# Fitting a minibinder to a charged surface with small nonpolar patches

How does a binder grip a surface where nonpolar patches lie among lysines, arginines, a glutamate and exposed backbone? Covering those patches can pay off, but polar groups that lose their water need new partners. That is the problem posed by this site on an ABM domain-containing protein from Cutaneotrichosporon.

Target sequence: MSFYVIASMRAVSAQAADELAVLFTACREHAEKHEPGTLQYQPVRDMQDPLKFKVFEQYAGPEAVAAHTKTDVYRALGRAGKTLFEGGSKGITIERFQAVDAKGKL

Starting minibinder, 76 residues: MEKYNNMSLEMMLVYILTGGKKEVEDITEEEEKEVDKLLDELMPLYAELIEEDMKGKNITFEEIFEKLKEKYEEMQ

Predicted starting complex, target first:
């Protein structure tokens, strides 16, 4: 059952944003090539605030999160967040979603 | 916002492993390996609880955290 996540964070500076874009791209490329359970991993930038990022994520199921979390590229992004994200990991917001089902699901 | 709603699985496991003393960006390489082990061991429970919540069982992320912590403590 597909599991959706939106992660939001803010870079500390324009230089940090440029460094994050490289790391986010590496995560996207790794997901596309090597993580069959990561169906979507799309980092994006706000069009009005170039320091504001979101990552749109879709997993085949919650189990796939472990495989994604253990990747070297993901771990490198996590460590870089200490200096690149406002507030480090505490500055990240996580929102979780399931697909909307029009057949009367509660 | 509820504390646990904003925690990824990785954040929850780091919190459990370090007693809330470290954040994801502060753990050592050795602690990363321990988190990898916990991801493998606790993912089935996490996935079960998420799937039950998606089916309408109304399981909170606080409840998920507490069940993961309880399972971790049983493993020690």
């Amino acid at each position: 059952m597909s599991f959706y996540v939106i992660a939001s964070m803010r870079a500390v500076s324009a230089q940090a944003a440029d460094e994050l874009a490289v790391l986010f791209t590496a995560c996207r490329e790794h997901a596309e090539k090597h993580e069959p359970g990561t169906l979507q991993y799309q980092p994006v930038r706000d069009m009005q605030d170039p320091l504001k990022f979101k990552v749109f994520e879709q997993y085949a199921g919650p189990e796939a999160v472990a495989a994604h979390t253990k990747t070297d590229v993901y771990r490198a992004l996590g460590r870089a967040g200490k200096t690149l994200f406002e507030g480090g990991s505490k500055g990240i917001t996580i929102e979780r979603f399931q697909a909307v089902d029009a057949k009367g699901k509660l | 916002m509820e504390k646990y709603n904003n925690m990824s699985l990785e954040m929850m496991l780091v919190y459990i492993l370090t007693g809330g003393k470290k954040e994801v960006e502060d753990i050592t390489e050795e602690e990363e390996k321990e988190v990898d082990k916990l991801l493998d061991e606790l993912m089935p429970l996490y996935a079960e609880l998420i799937e039950e919540d998606m089916k309408g069982k109304n399981i909170t992320f606080e409840e998920i955290f507490e069940k993961l912590k309880e399972k971790y403590e049983e493993m020690q």

Structures and outcomes alike are computed: each verdict comes from a model's assessment of a predicted interface, not from an assay. Each step makes its swaps in the running best and is compared with it.

## Step 1: L9F+M11I

The paired swaps L9F+M11I are predicted to be very harmful. In the binder's first helix, Leu9 only grazes target Arg96, while Met11 rests against target Ile92. The variant cannot be placed confidently on the target, so there are no new contacts to interpret, and neither swap can be blamed alone.

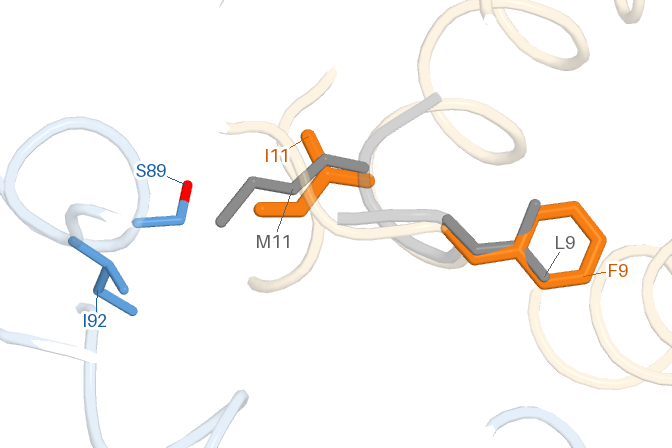
M11I and L9F with target Ser89 and Ile92; old side chains are gray, new ones orange and target residues blue. Each close-up shows one of several predicted models, with close polar atoms joined by dashes; only those that persist from model to model count as bonds in the text.

## Step 2: N6E

With N6E, computed binding goes down. The binder's loop residue Asn6 hydrogen-bonds to the backbone of target Ile92 and Ile94 and touches Thr93. Glu6 has only a backbone-to-backbone bond with Ile94, and its neighbours lose their backbone bonds to target Arg96. Asparagine's amide can donate hydrogen bonds where a carboxylate cannot, which probably matters here.

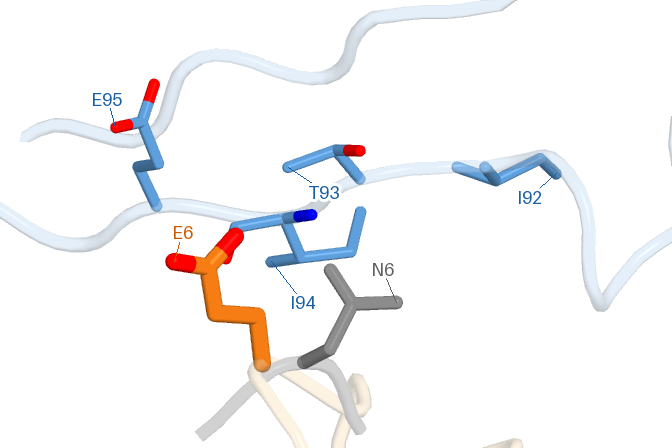
N6E with target Ile92, Thr93, Ile94 and Glu95.

## Step 3: S8A+M11L

The modelled interface deteriorates sharply with S8A+M11L. Binder Ser8 originally just brushes target Ile94 and Arg96, and Met11 meets target Ile92; afterwards, no reliable binding arrangement emerges. Both variants that replace Met11 fare badly, hinting that its flexible chain is useful, but each carries another swap.

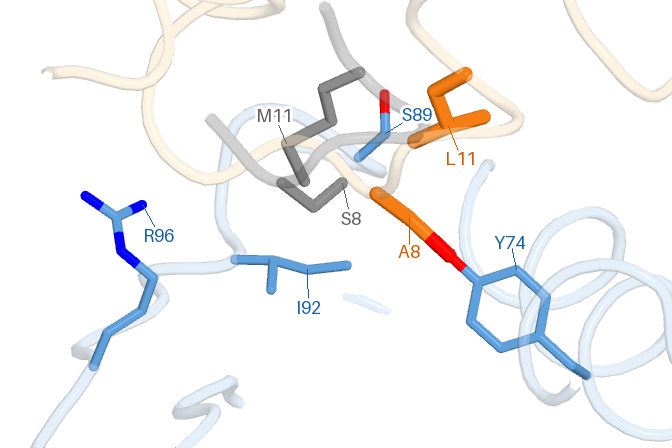
M11L and S8A with target Tyr74, Ser89, Ile92 and Arg96.

## Step 4: S8Y

The S8Y variant is predicted to bind far more weakly. Serine makes little contact from this binder loop, yet with tyrosine the model finds no convincing placement. The position may simply lack room for a large ring.

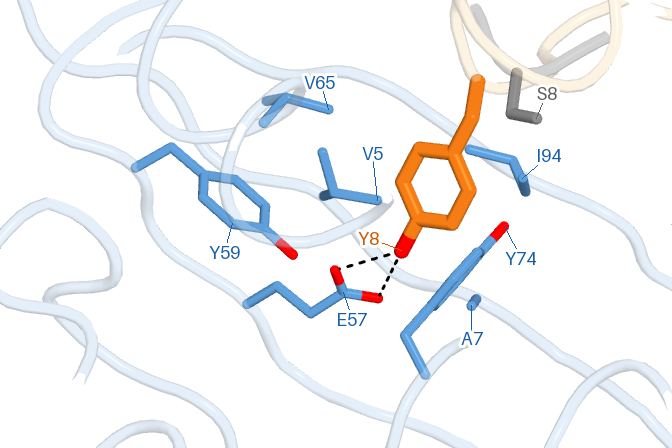
S8Y with target Val5, Ala7, Glu57, Tyr59, Val65, Tyr74 and Ile94.

## Step 5: M54N

M54N is predicted to be harmful. Near the end of the binder's second helix, Met54 lies against target Met1 and Gln98 and makes a backbone hydrogen bond to the latter. Asn54 hardly reaches either, suggesting that this spot needs a longer, less polar side chain. The starting design remains the running best.

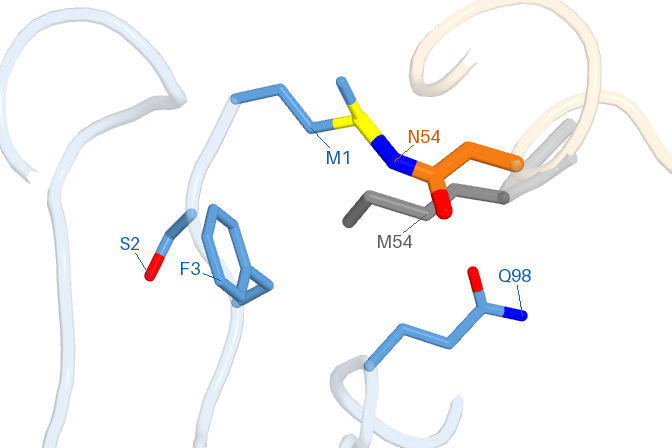
M54N with target Met1, Ser2, Phe3 and Gln98.

## Step 6: A47K

With A47K, computed binding goes up. Ala47, in the binder's second helix, sits against target Pro62 and Glu63. Lysine keeps those contacts and adds a salt bridge to Glu63, which plausibly outweighs some packing lost by binder Met43 and Glu51. A47K is carried forward.

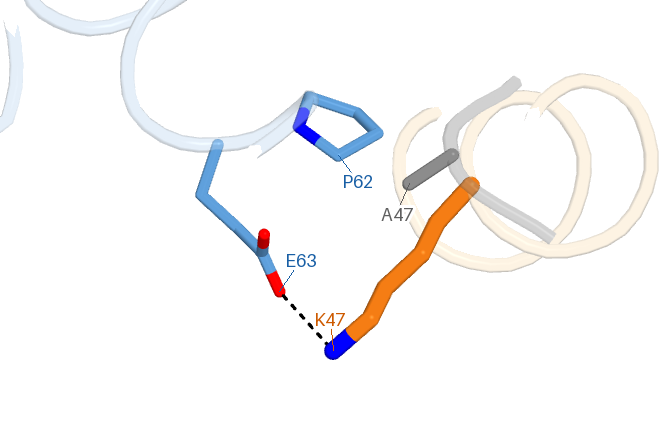
A47K with target Pro62 and Glu63.

## Step 7: I27K

The modelled interface deteriorates with I27K. Ile27, in a binder loop, has no lasting target contact, whereas Lys27 brings a positive charge close to target Arg75. Repulsion is a likely cause, although binder Asn5 and Asn6 also lose contacts.

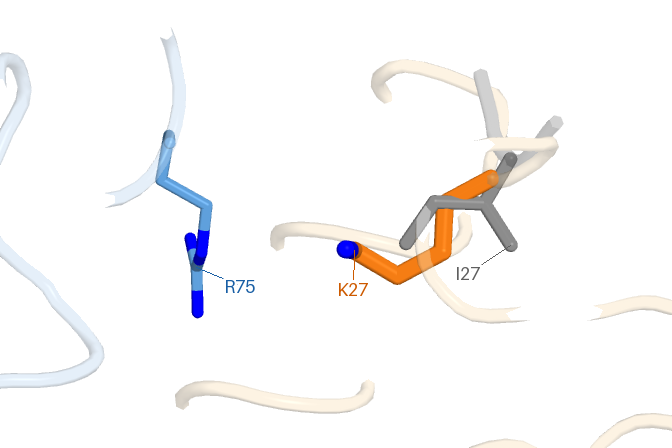
I27K with target Arg75.

## Step 8: L39I+E51I

Together, L39I+E51I lower computed binding. Both sit in the binder's second helix. Ile39 meets target Ala66, Thr69 and Lys70 as leucine does, while Ile51 loses the contact that Glu51 makes with target Met1 in the running best. That loss may matter, but this step cannot separate the swaps.

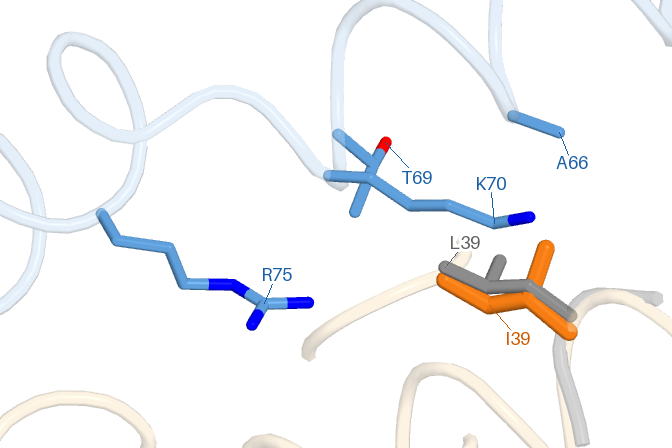
L39I with target Ala66, Thr69, Lys70 and Arg75.

## Step 9: M43F

M43F is predicted to be helpful. From the binder's second helix, Met43 touches target Pro62 and Glu63; phenylalanine reaches Ala66 as well. Its broad, rigid ring probably covers this stretch of target helix more fully. Near the binder's N-terminus, some hydrogen bonds give way to new packing, including Leu9 against target Val65. M43F joins A47K in the running best.

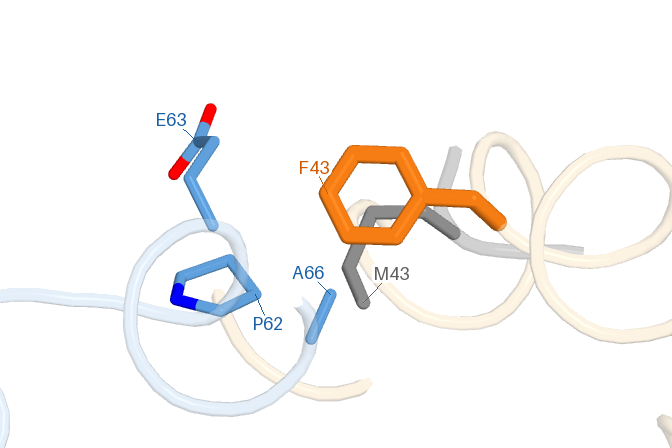
M43F with target Pro62, Glu63 and Ala66.

## Step 10: F43L

Computed binding falls steeply with F43L. Leucine still touches target Pro62, Glu63 and Ala66, so its partners alone do not explain the drop. A smaller, branched side chain may fit them less well than the ring, and binder Met11 and Leu39 also lose contact with target Ile94 and Lys70, respectively. Phe43 stays.

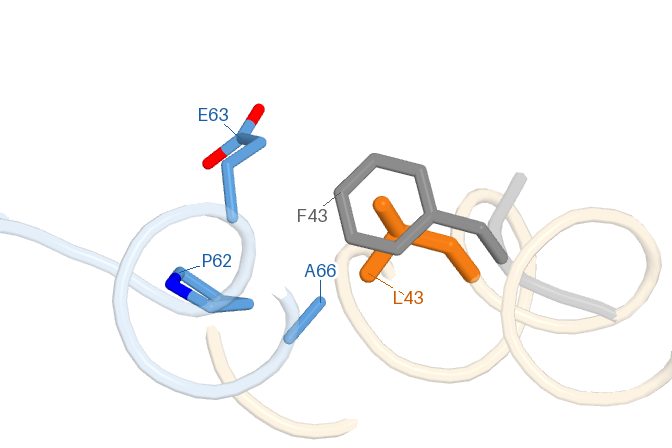
F43L with target Pro62, Glu63 and Ala66.

## Step 11: L39R+E51R

The L39R+E51R variant is predicted to bind much more weakly. Binder Arg39 retains leucine's partners and adds a hydrogen bond to target Thr69, but puts its charge near target Arg75. Binder Arg51 removes Glu51's like-charge pairing with target Glu63, yet finds no steady partner. Repulsion at position 39 is a reasonable suspect, though it is not isolated here.

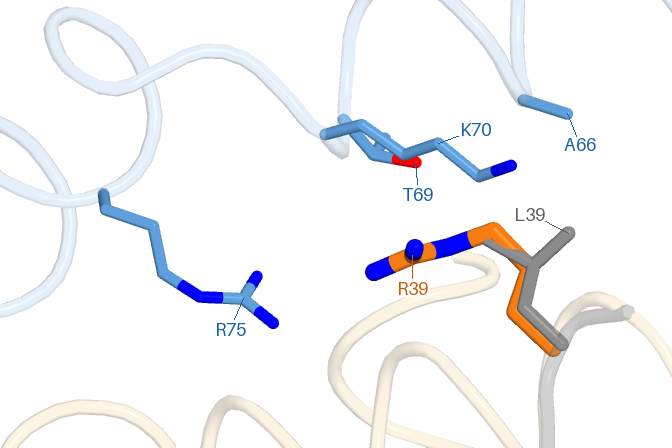
L39R with target Ala66, Thr69, Lys70 and Arg75.

## Step 12: I50V

I50V is predicted to be harmless, with no clear gain. Ile50, in the binder's second helix, contacts target Phe3 and Pro62, while the shorter valine reaches only Pro62. Contacts around target Arg96 also rearrange. Reaching Phe3 from here appears dispensable, but the running best keeps isoleucine.

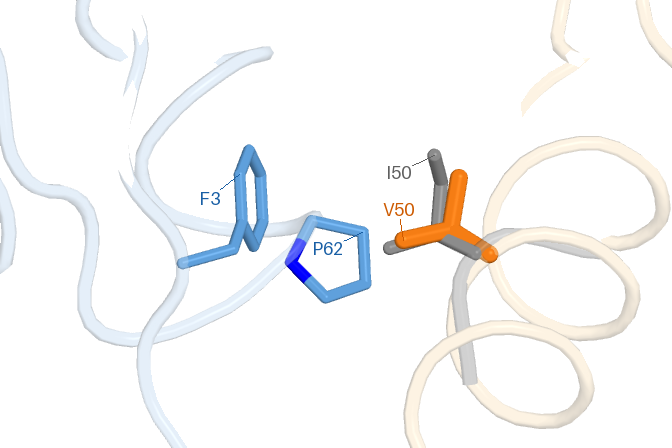
I50V with target Phe3 and Pro62.

## Step 13: L39I

On its own, L39I leaves computed binding about the same. Either isomer lies against target Ala66, Thr69 and Lys70, so the different branching seems tolerated. This points toward E51I as the trouble in step 8, although the binder has since gained Phe43. Leu39 is retained.

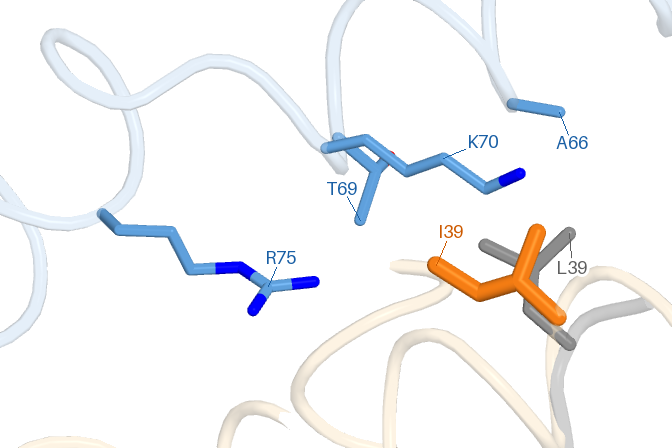
L39I with target Ala66, Thr69, Lys70 and Arg75.

## Step 14: E10L+E23Y

The modelled interface improves with E10L+E23Y. In the binder's first helix, Glu10 touches target Thr69 and Tyr74 and forms a salt bridge with Arg75. Leu10 nestles against these same residues, while binder Glu32 takes up a salt bridge to Arg75. In the binder loop, Tyr23 stays against target Lys90 but gives up Glu23's salt bridge to it and hydrogen bond to target Ser89.

Arginine and lysine have long hydrocarbon stems, so nonpolar packing may compensate for the lost charge pairs. Neither swap can take the credit alone, and both are carried forward.

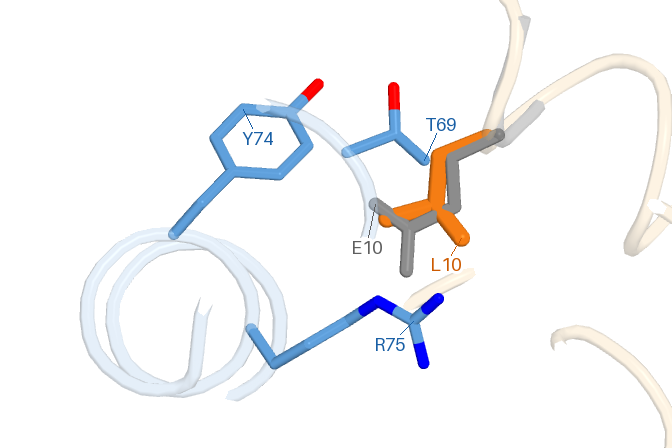
E10L with target Thr69, Tyr74 and Arg75.

## Step 15: E25K

E25K is predicted to be severely harmful. The binder's loop residue Glu25 fits among target Arg79, Gly81, Lys82, Gly88 and Ser89, hydrogen-bonding to Ser89's backbone and side chain. Lys25 keeps only the Lys82 contact, and binder Glu32 loses its bridge to target Arg75. Lysine's side chain cannot accept hydrogen bonds, and its charge probably suits this basic neighbourhood poorly.

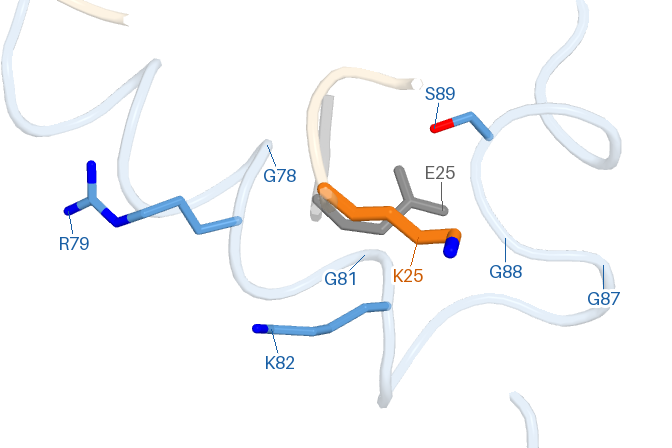
E25K with target Gly78, Arg79, Gly81, Lys82, Gly87, Gly88 and Ser89.

## Step 16: E25H

With E25H, the design is predicted to bind more weakly. Histidine preserves the hydrogen bonds to target Ser89 and still meets Lys82 and Gly88, but no longer reaches Arg79 or Gly81. The surviving bonds may explain why it fares less badly than lysine, while glutamate's charge and fit still seem preferable. Glu25 stays.

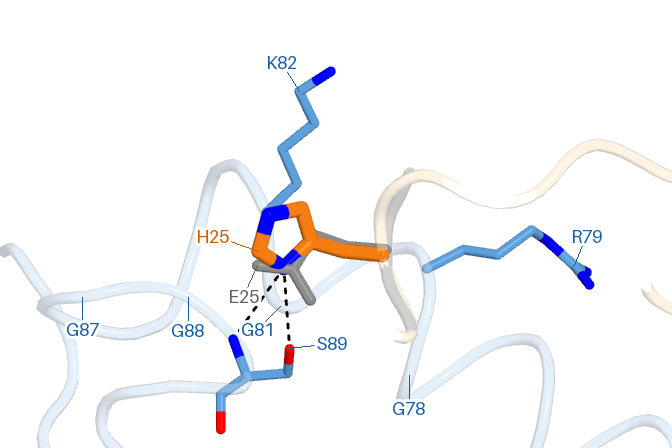
E25H with target Gly78, Arg79, Gly81, Lys82, Gly87, Gly88 and Ser89.

## What this target wants from a binder

The overall best is the design from step 14, carrying E10L+E23Y+M43F+A47K. Its interface is modelled with confidence, and it is predicted to bind far more tightly than the start.

Final sequence: MEKYNNMSLLMMLVYILTGGKKYVEDITEEEEKEVDKLLDELFPLYKELIEEDMKGKNITFEEIFEKLKEKYEEMQ

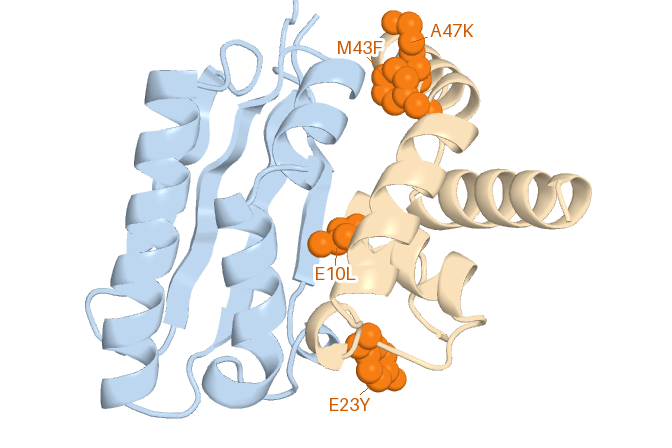
The whole final complex, with the target pale blue, the binder pale orange and the side chains that differ from the start as orange spheres.

The predictions favor a second helix that combines nonpolar coverage with matched charges. That means an aromatic ring at binder position 43 over target Pro62, Glu63 and Ala66, lysine at 47 beside Glu63, and methionine at 54 against the target's N-terminus. Leucine or isoleucine serves at 39, and isoleucine or valine at 50. Binder Glu32, Asp36, Asp40 and Asp53 pair with basic target residues, though none was swapped.

Elsewhere on the binder, the predictions favor Asn6 for bonding to target backbone, Glu25 for bonding to target Ser89, and Leu10 with Tyr23 as a pair. Keeping Ser8 and Met11 is prudent, although the evidence for Met11 comes only from combined swaps.

They argue against a bulky ring at 8, leucine at 43, a short polar side chain at 54, and positive charge at 25, 27 or probably 39, where the binder faces the target's own lysines and arginines.